# DUF982 domain-containing protein: antibody replacements, one variant at a time

The target is the DUF982 domain-containing protein from Phyllobacteriaceae (possibly one domain of it), and the binder is an antibody Fv.

Target sequence: MNRGYFSPPVTVALLIDRVGVYRNVLSAEEAARLLVGYWPKKGRAKRFAAMRACLEVGEGRADAKVARAAFIAAVHEAEIYVKD

Starting binder, heavy chain (H:) and light chain (L:), each numbered sequentially: VH: QVQLVQSGGEVKKPGASVKVSCKASGYTSGLNVISWVRQAPGQGLEWMGWILAGSGITNYEQKFQGRVTMTTDTSTGTAYMELRSLTSDDTAVYYCARYIFIFSDTKGSRLLEVWGQGTTVTVSS VL: DIQLTQSPDSLAVSLGERATINCKSSQSLLDSDDLANYLAWYQQKPGQPPKLLIYWADTRASGVPDRFSGSGSGTDFTLTISSLQAEDVAVYYCQQDLEDPLTFGGGTKVDIK

Modelled complex:
């Protein structure tokens, strides 16, 4: 399994169990978990495109920077705060 | 090819708990989401929730919140669903099902394509 | 939550004839961004788990015979079995995957007339 490390990581504010939490997303593998598990209802198209990219990284068919860009696009679609 | 094999049927008394296992084989992806769906005798399908294997991330249907716990054991490839405080209304066949994720150029979906054989839980009294 | 209502509850169809099953959603299943309908159909035979037939309202899953087709958009969907075979006797369920909680229709039992 390819973890697909992000360079640099992406820090996002998510609601986990109704609590606002910053997550420092280090990889495509971690991004995929968040896209499945903690994504808000707002936004579907970029969410699934990012899931696809992350899965392809894990299968060795895509570069982690492609998944990182797709993840950022999904974050913007969902109006998730990105910390500098 | 993924196959899901569930634990055997169980008979329980009201107030007890049941823990159903669901063992996966042939799976190598890092995105492994197991859904639990039950079906009371002569009734339709009722979604209970899902768990993302390895992470412990769950999403339970509100009806079961507080009574259900879903877990995984990644070393054995096994998912578990525990339902507590059983009543006769919990008599059902319990299925595990694994999501697959499918994509086209413009859209994606998660699909319950691989199902376990079902586990009959009977709550008698 | 999205509720799905199937009709009829049961139907009997002669071998080789057309069976038509309807599913109505309480909310549109059409996503405005990707223009897909997030509606699936399942077949369940006695003593067996459900089997996926159709997804995205009209796309056949791998290995599903051509006689099964799905149609509809928004809130109104139809599963059609163009020429009923003996092995098609089952209960059919629609299911939405637009959002959690994942929900199913109440089922339509199809029998041979």
């Amino acid at each position: 399994m390819n973890r697909g490390y992000f360079s640099p990581p992406v820090t996002v504010a998510l609601l986990i169990d109704r609590v606002g939490v910053y997550r420092n997303v280090l990889s495509a593998e971690e991004a995929a978990r968040l896209l499945v598990g903690y994504w808000p209802k707002k936004g579907r198209a970029k969410r699934f495109a990012a899931m696809r990219a992350c899965l392809e990284v894990g299968e060795g068919r895509a570069d982690a920077k492609v998944a990182r860009a797709a993840f950022i696009a999904a974050v913007h679609e969902a109006e998730i705060y990105v910390k500098d | 090819q993924v196959q899901l094999v569930q634990s055997g049927g169980e008979v329980k008394k009201p107030g007890a708990s049941v823990k159903v296992s669901c063992k996966a084989s042939g799976y190598t992806s890092g995105l492994n989401v197991i859904s639990w769906v039950r079906q009371a005798p002569g009734q339709g399908l009722e979604w209970m929730g899902w768990i993302l294997a390895g992470s412990g991330i769950t999403n339970y249907e509100q009806k079961f919140q507080g009574r259900v716990t879903m877990t995984t054991d990644t070393s054995t490839g096994t998912a578990y669903m525990e339902l507590r405080s059983l009543t006769s209304d919990d008599t059902a066949v319990y299925y595990c099902a694994r999501y697959i994720f499918i994509f086209s150029d413009t859209k994606g979906s998660r699909l319950l394509e691989v199902w376990g054989q079902g586990t009959t839980v009977t709550v008698s009294s | 939550d999205i509720q799905l209502t199937q009709s009829p509850d049961s139907l009997a169809v002669s071998l080789g004839e057309r069976a038509t099953i309807n599913c109505k959603s309480s909310q549109s299943l059409l996503d405005s961004d990707d223009l897909a309908n997030y509606l699936a159909w399942y077949q369940q035979k006695p003593g067996q788990p459900p089997k996926l037939l159709i997804y995205w309202a009209d796309t056949r899953a791998s290995g599903v015979p051509d006689r099964f087709s799905g149609s509809g958009s928004g809130t109104d969907f139809t599963l059609t079995i163009s020429s009923l075979q003996a092995e098609d006797v089952a209960v059919y369920y629609c299911q939405q995957d637009l959002e959690d909680p994942l929900t199913f229709g109440g089922g339509t039992k199809v029998d041979i007339k």

The structures here are computed models, and every statement about binding is a prediction from them, not a measurement.

## The light-chain loops

The first variant is H:S109R + L:D31I. In the baseline, which is the starting design, H:S109 in CDR-H3 only grazes the target's R44 and F48, and L:D31 in CDR-L1 comes just within reach of R44. Flagging H:S109R + L:D31I: probably much looser than the baseline. The model doesn't settle on a reliable placement, so there are no new contacts to read. One likely reason is charge: the pair adds a positive side chain near the target's arginine and removes a negative one.

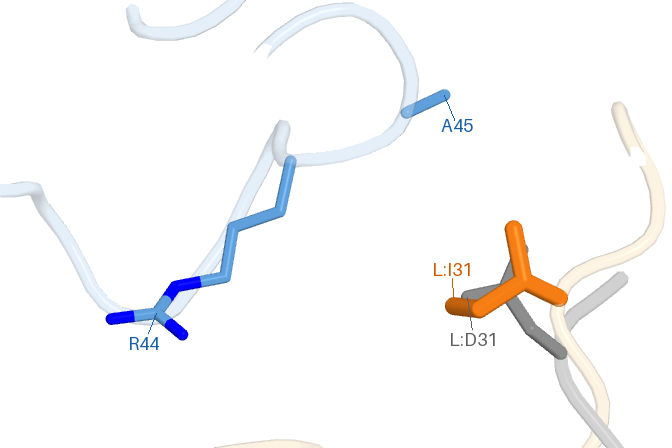
Close-up of L:D31I near the target's R44 and A45, with the old side chain in gray, the new one in orange and the target's residues in blue. These views use one predicted model apiece and draw its polar contacts as dashes; only those that persist from model to model count as bonds in the text.

Next is L:D33F + L:Y38W, both in CDR-L1. L:D33 sits close to the target's E77, a like-charge pairing that looks unfavorable, while L:Y38 hydrogen-bonds to R44 and packs against it. The L:D33F + L:Y38W variant's predicted affinity for the target drops sharply. Again the modelled interface is too uncertain to interpret. Tryptophan lacks tyrosine's hydroxyl, which may cost the contact with R44, but the two replacements can't be separated. If removing the clash with E77 helps at all, it doesn't rescue the pair.

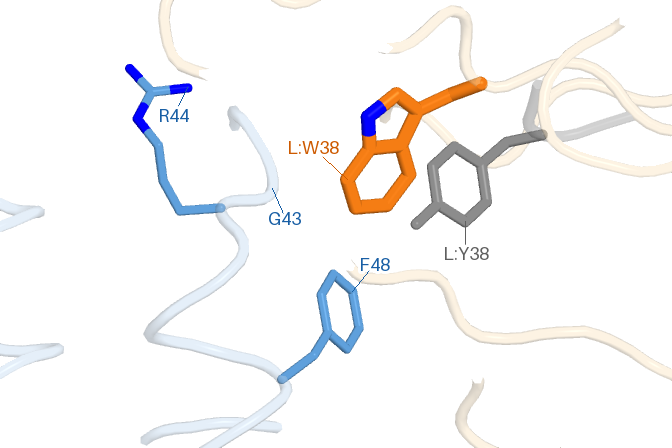
Close-up of L:Y38W, with the target's G43, R44 and F48.

In CDR-L3, the variant is L:D97W + L:D100Q. L:D97 makes a hydrogen bond to R44 through its backbone, and L:D100 touches K41 only lightly. The L:D97W + L:D100Q change hurts binding, by a large predicted margin. No dependable set of contacts comes out of the model. Both replacements remove negative charge facing a basic patch of the target, which is a plausible cause, though neither is tested alone here.

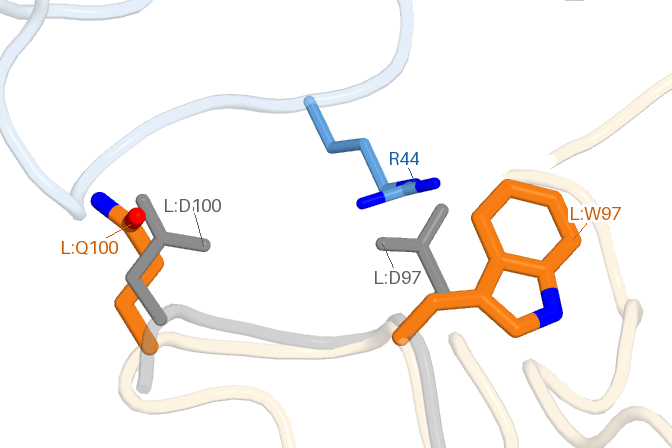
Close-up of L:D100Q and L:D97W, laid onto the earlier design's pose, with the target's R44.

## CDR-H2 and the edge of CDR-H3

Now a single replacement in CDR-H2, H:I57F. The isoleucine packs against R33, G37 and Y38 of the target. In the H:I57F variant, recognition of the target is predicted to be far poorer than in the baseline. The model can't place the variant with confidence. Phenylalanine is larger than isoleucine and differently shaped, so it may simply fit this spot badly.

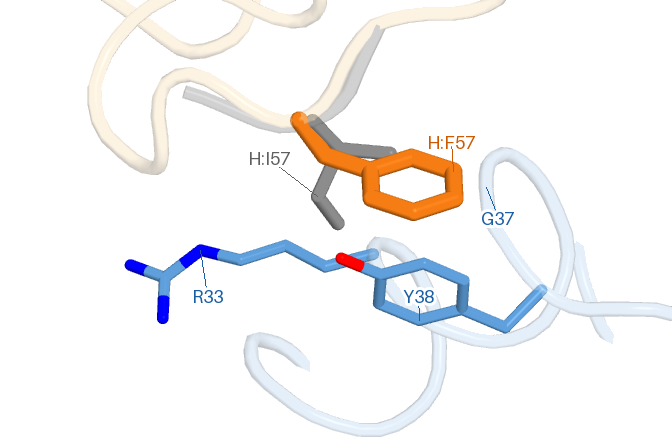
Close-up of H:I57F, laid onto the earlier design's pose, with the target's R33, G37 and Y38.

The next variant, H:G108R + L:L98I, touches CDR-H3 and CDR-L3. Both original residues offer a backbone hydrogen bond to the target's R44. The thing to know about H:G108R + L:L98I is that it is predicted to weaken the interaction with the target badly. The contacts can't be read here either. Arginine brings bulk and a positive charge toward another arginine, so it is a natural suspect, but the leucine-to-isoleucine swap came along with it and can't be cleared.

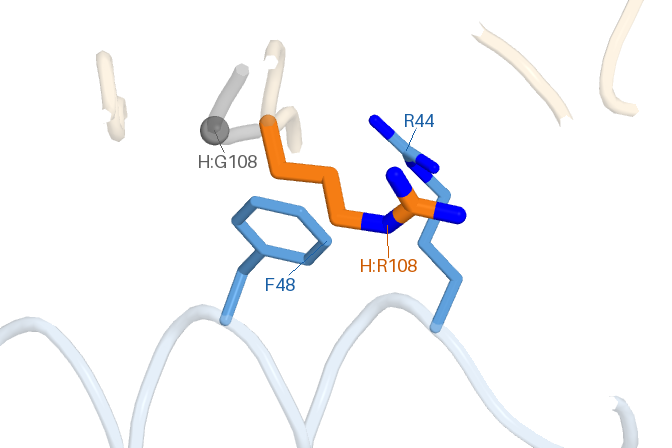
Close-up of H:G108R, laid onto the earlier design's pose, with the target's R44 and F48.

Back at position 57, the replacement is H:I57L. The baseline still has isoleucine there, against R33, G37 and Y38 of the target. For the H:I57L variant, we'd expect binding to be far weaker than the baseline's. No trustworthy arrangement emerges. Leucine is as greasy as isoleucine and the same size, so neither property explains the loss; the different branching might.

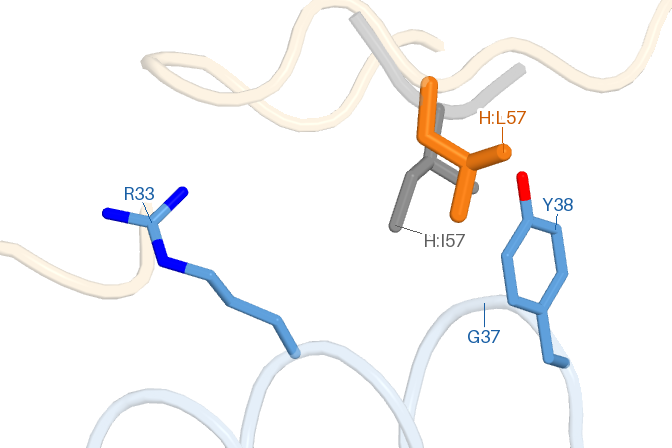
Close-up of H:I57L, with the target's R33, G37 and Y38.

## The far end of CDR-H3

H:R110M is a single replacement in CDR-H3. The arginine has just a glancing contact with the target's F48. Flagging H:R110M: probably much tighter than the baseline. Methionine packs against V36 and F48, and elsewhere H:F101 picks up a contact with L55. A flexible, uncharged side chain probably suits these nonpolar neighbors better than a charged one does. H:R110M is carried forward into the new baseline.

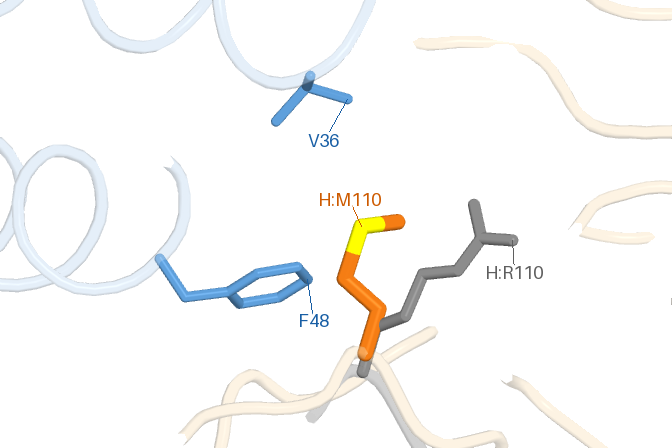
Close-up of H:R110M, with the target's V36 and F48.

The next variant is H:L112P + L:L30Q, in CDR-H3 and CDR-L1. Neither original residue makes a lasting contact with the target. The H:L112P + L:L30Q variant's predicted affinity for the target increases clearly. The new residues don't touch the target either. What changes is elsewhere: H:L52 now packs on V36, and L:D97 adds a salt bridge with R44. The contacts don't show how the replacements would bring that about, or which of them matters. Both are carried forward, alongside H:R110M.

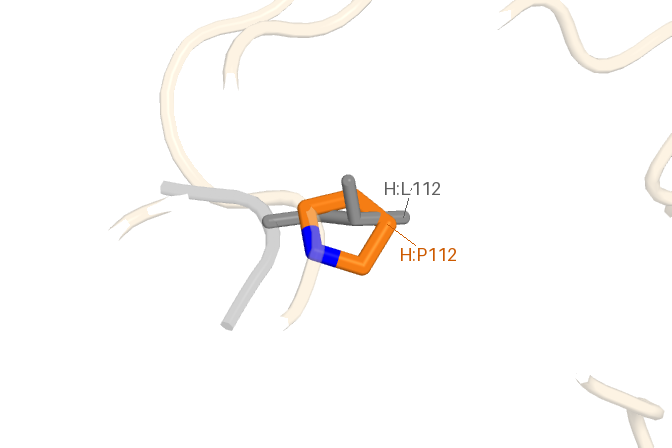
Close-up of H:L112P, where no target residue is close enough to be drawn.

H:S109R now comes up alone, on this newer baseline. The serine still makes only slight contact with R44 and F48 of the target. The H:S109R change hurts binding, again by a large predicted margin. This time the pose is readable, and it puts the new arginine close to the target's R44, positive near positive. L:D31 gains a salt bridge with R44, but the R44 hydrogen bonds from H:G108 and L:Y38 disappear, as does H:M110's packing on F48. Charge repulsion is the likely cause.

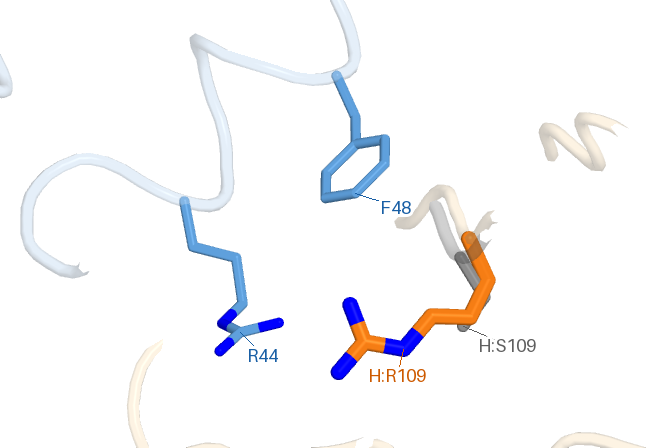
Close-up of H:S109R, with the target's R44 and F48.

## Both CDR3 loops, with CDR-H2

L:D97E is a conservative replacement in CDR-L3. In the current baseline, L:D97 holds the target's R44 by a backbone hydrogen bond and a salt bridge. In the L:D97E variant, recognition of the target is predicted to be about equal to that of the baseline. The backbone hydrogen bond stays and the salt bridge is no longer seen. Glutamate keeps the negative charge near R44, which may be enough. The aspartate stays in the baseline.

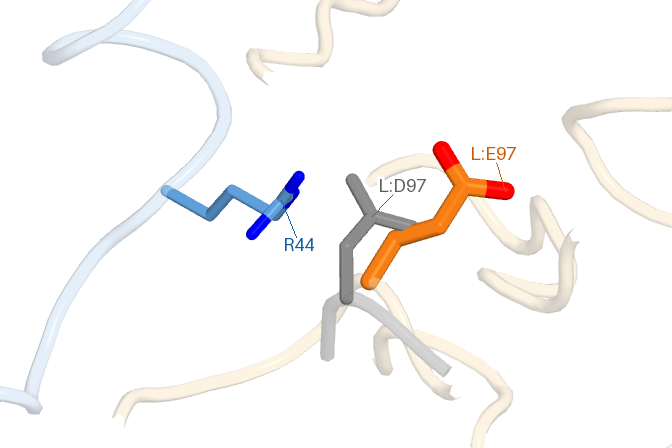
Close-up of L:D97E, with the target's R44.

H:I57F + H:F101W pairs CDR-H2 with CDR-H3. H:I57 now packs on G37 and Y38 of the target, and H:F101 on V36 and M51. The thing to know about H:I57F + H:F101W is that it is predicted to weaken the interaction with the target by a wide margin. The new tryptophan actually touches more, reaching V36, F48, M51 and L55, while H:F57 packs on R33 and Y38. But H:M110 loses both V36 and F48, so the bulkier rings may be crowding it out. H:I57F already did poorly alone, so the tryptophan can't be blamed by itself.

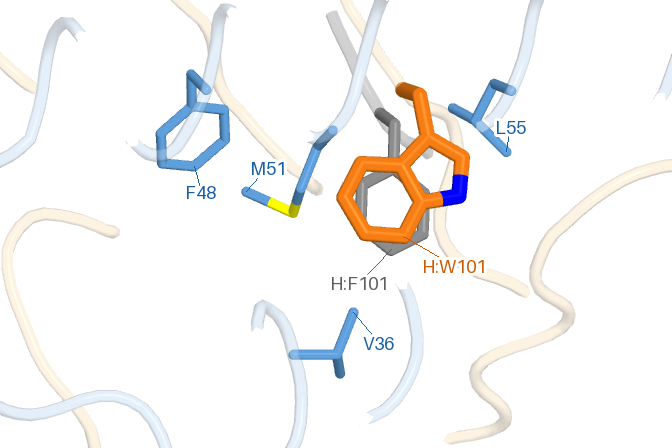
Close-up of H:F101W, with the target's V36, F48, M51 and L55.

Then comes H:F103Y + L:E99D. H:F103 packs on F48, M51, R52 and L55 of the target, and L:E99 lightly meets K41. For the H:F103Y + L:E99D variant, we'd expect binding to be far weaker than the baseline's. Tyrosine keeps F48 and R52 but drops M51 and L55. The hydrogen bond from H:S104 to R52 goes too, as does H:M110's packing on V36. L:D99 keeps the same light touch on K41. A polar hydroxyl among greasy residues is a reasonable suspect, though the pair isn't separated.

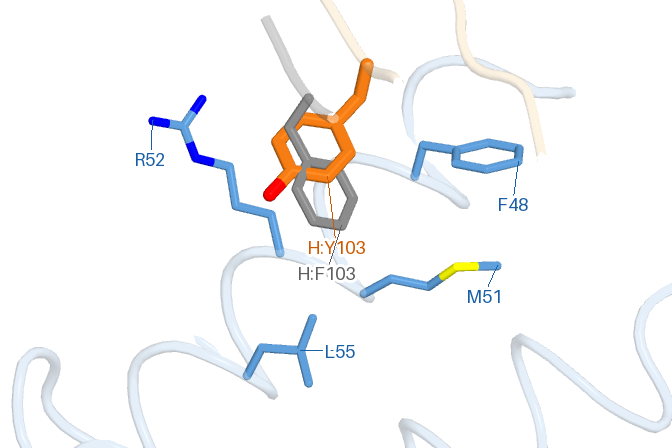
Close-up of H:F103Y, with the target's F48, M51, R52 and L55.

## CDR-H1 and its neighbors

H:G30V is a single replacement in CDR-H1, where the glycine barely reaches the target's L55. Flagging H:G30V: probably indistinguishable from the baseline. Valine packs on E29, a charged residue that offers a greasy side chain little, which may be why the extra contact buys nothing. Glycine stays.

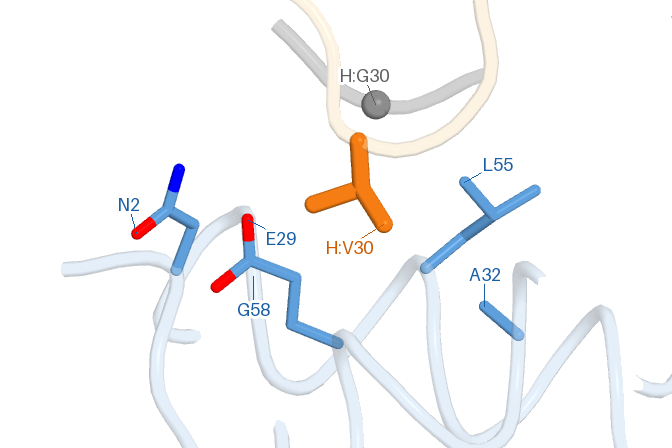
Close-up of H:G30V, with the target's N2, E29, A32, L55 and G58.

The next variant is H:I57W + L:E99Y. H:I57 packs on G37 and Y38 of the target, and L:E99 brushes K41. The H:I57W + L:E99Y variant's predicted affinity for the target decreases clearly. Tryptophan spreads over R33, L34, G37 and Y38, and H:W50 gains G37. Against that, L:Y99 finds no lasting contact, H:L52 leaves V36, and the hydrogen bonds from L:Y38 and L:L98 to R44 are lost. The large ring may disturb its surroundings, but losing the glutamate's charge near K41 could matter as well.

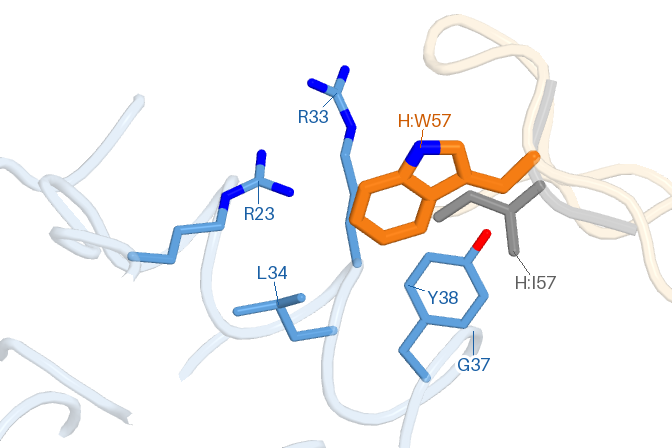
Close-up of H:I57W, with the target's R23, R33, L34, G37 and Y38.

H:L31Q + H:I57L joins CDR-H1 and CDR-H2. H:L31 packs on A32, R33, V36 and L55 of the target, and H:I57 on G37 and Y38. The H:L31Q + H:I57L change hurts binding, with a large predicted loss. Glutamine keeps A32 and L55 but gives up R33 and V36; H:L57 holds the same contacts as isoleucine, and H:W50 gains G37. A polar amide is probably a poor substitute in this greasy spot, but H:I57L also did badly alone on an earlier baseline.

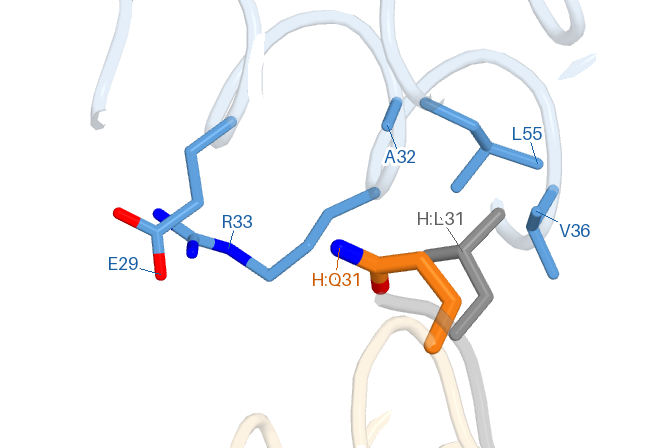
Close-up of H:L31Q, with the target's E29, A32, R33, V36 and L55.

H:G30L + H:G108S replaces two glycines, one in CDR-H1 that barely reaches the target's L55 and one in CDR-H3 with a backbone hydrogen bond to R44. In the H:G30L + H:G108S variant, recognition of the target is predicted to be clearly poorer than in the baseline. There are gains: H:L30 packs on M1, E29, C54 and G58, H:S108 keeps its hydrogen bond and adds F48, and H:S55 reaches R33. But H:F103 loses M51, H:S104 loses R52, and H:M110 loses V36. The added bulk may shift the established packing, and either glycine could be responsible.

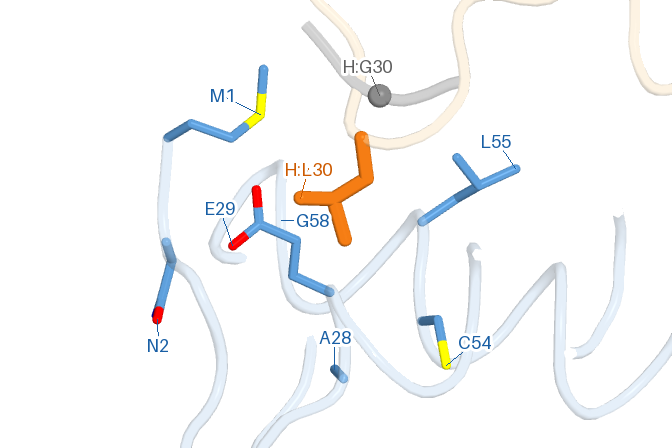
Close-up of H:G30L, with the target's M1, N2, A28, E29, C54, L55 and G58.

## The final design

The best design overall carries H:R110M + H:L112P + L:L30Q, and it is predicted to bind far better than the starting one.

Final binder sequence: VH: QVQLVQSGGEVKKPGASVKVSCKASGYTSGLNVISWVRQAPGQGLEWMGWILAGSGITNYEQKFQGRVTMTTDTSTGTAYMELRSLTSDDTAVYYCARYIFIFSDTKGSMLPEVWGQGTTVTVSS VL: DIQLTQSPDSLAVSLGERATINCKSSQSLQDSDDLANYLAWYQQKPGQPPKLLIYWADTRASGVPDRFSGSGSGTDFTLTISSLQAEDVAVYYCQQDLEDPLTFGGGTKVDIK

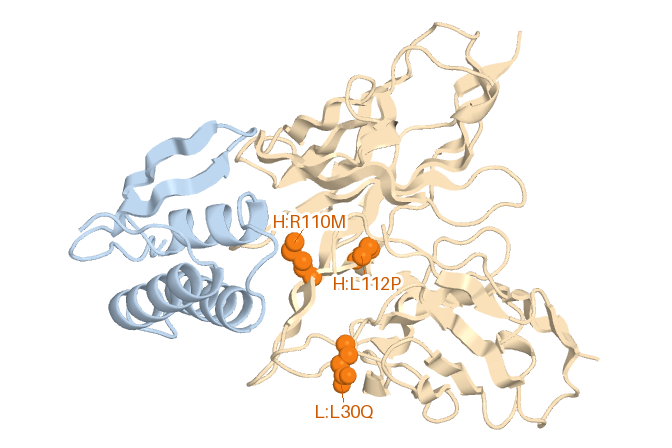
The whole final complex, target in pale blue and binder in pale orange, with the side chains that differ from the start as orange spheres.

## What this target wants from a binder

The predictions favor a greasy heavy-chain surface against the target's V36, F48, M51 and L55. H:L31, H:L52, H:F101, H:F103 and H:M110 supply it. Methionine at H:110 is the clearest single gain. Polar versions of H:31 and H:103 fared badly, though only alongside other replacements.

H:57 favors isoleucine. Phenylalanine and leucine each lost alone and again in pairs, and tryptophan lost in a pair. Several of these kept or widened their contacts, so more contact is not the same as better predicted binding.

R44 favors negative charge and hydrogen bonds around it, from L:Y38, L:D97, L:L98 and H:G108. Glutamate serves about as well as aspartate at L:97. Avoid adding positive charge here: arginine at H:109 lost even on its own.

At H:30, valine changes little, so filling that spot isn't an obvious route to improvement. Finally, H:L112P + L:L30Q helped without touching the target, and the credit between them stays open.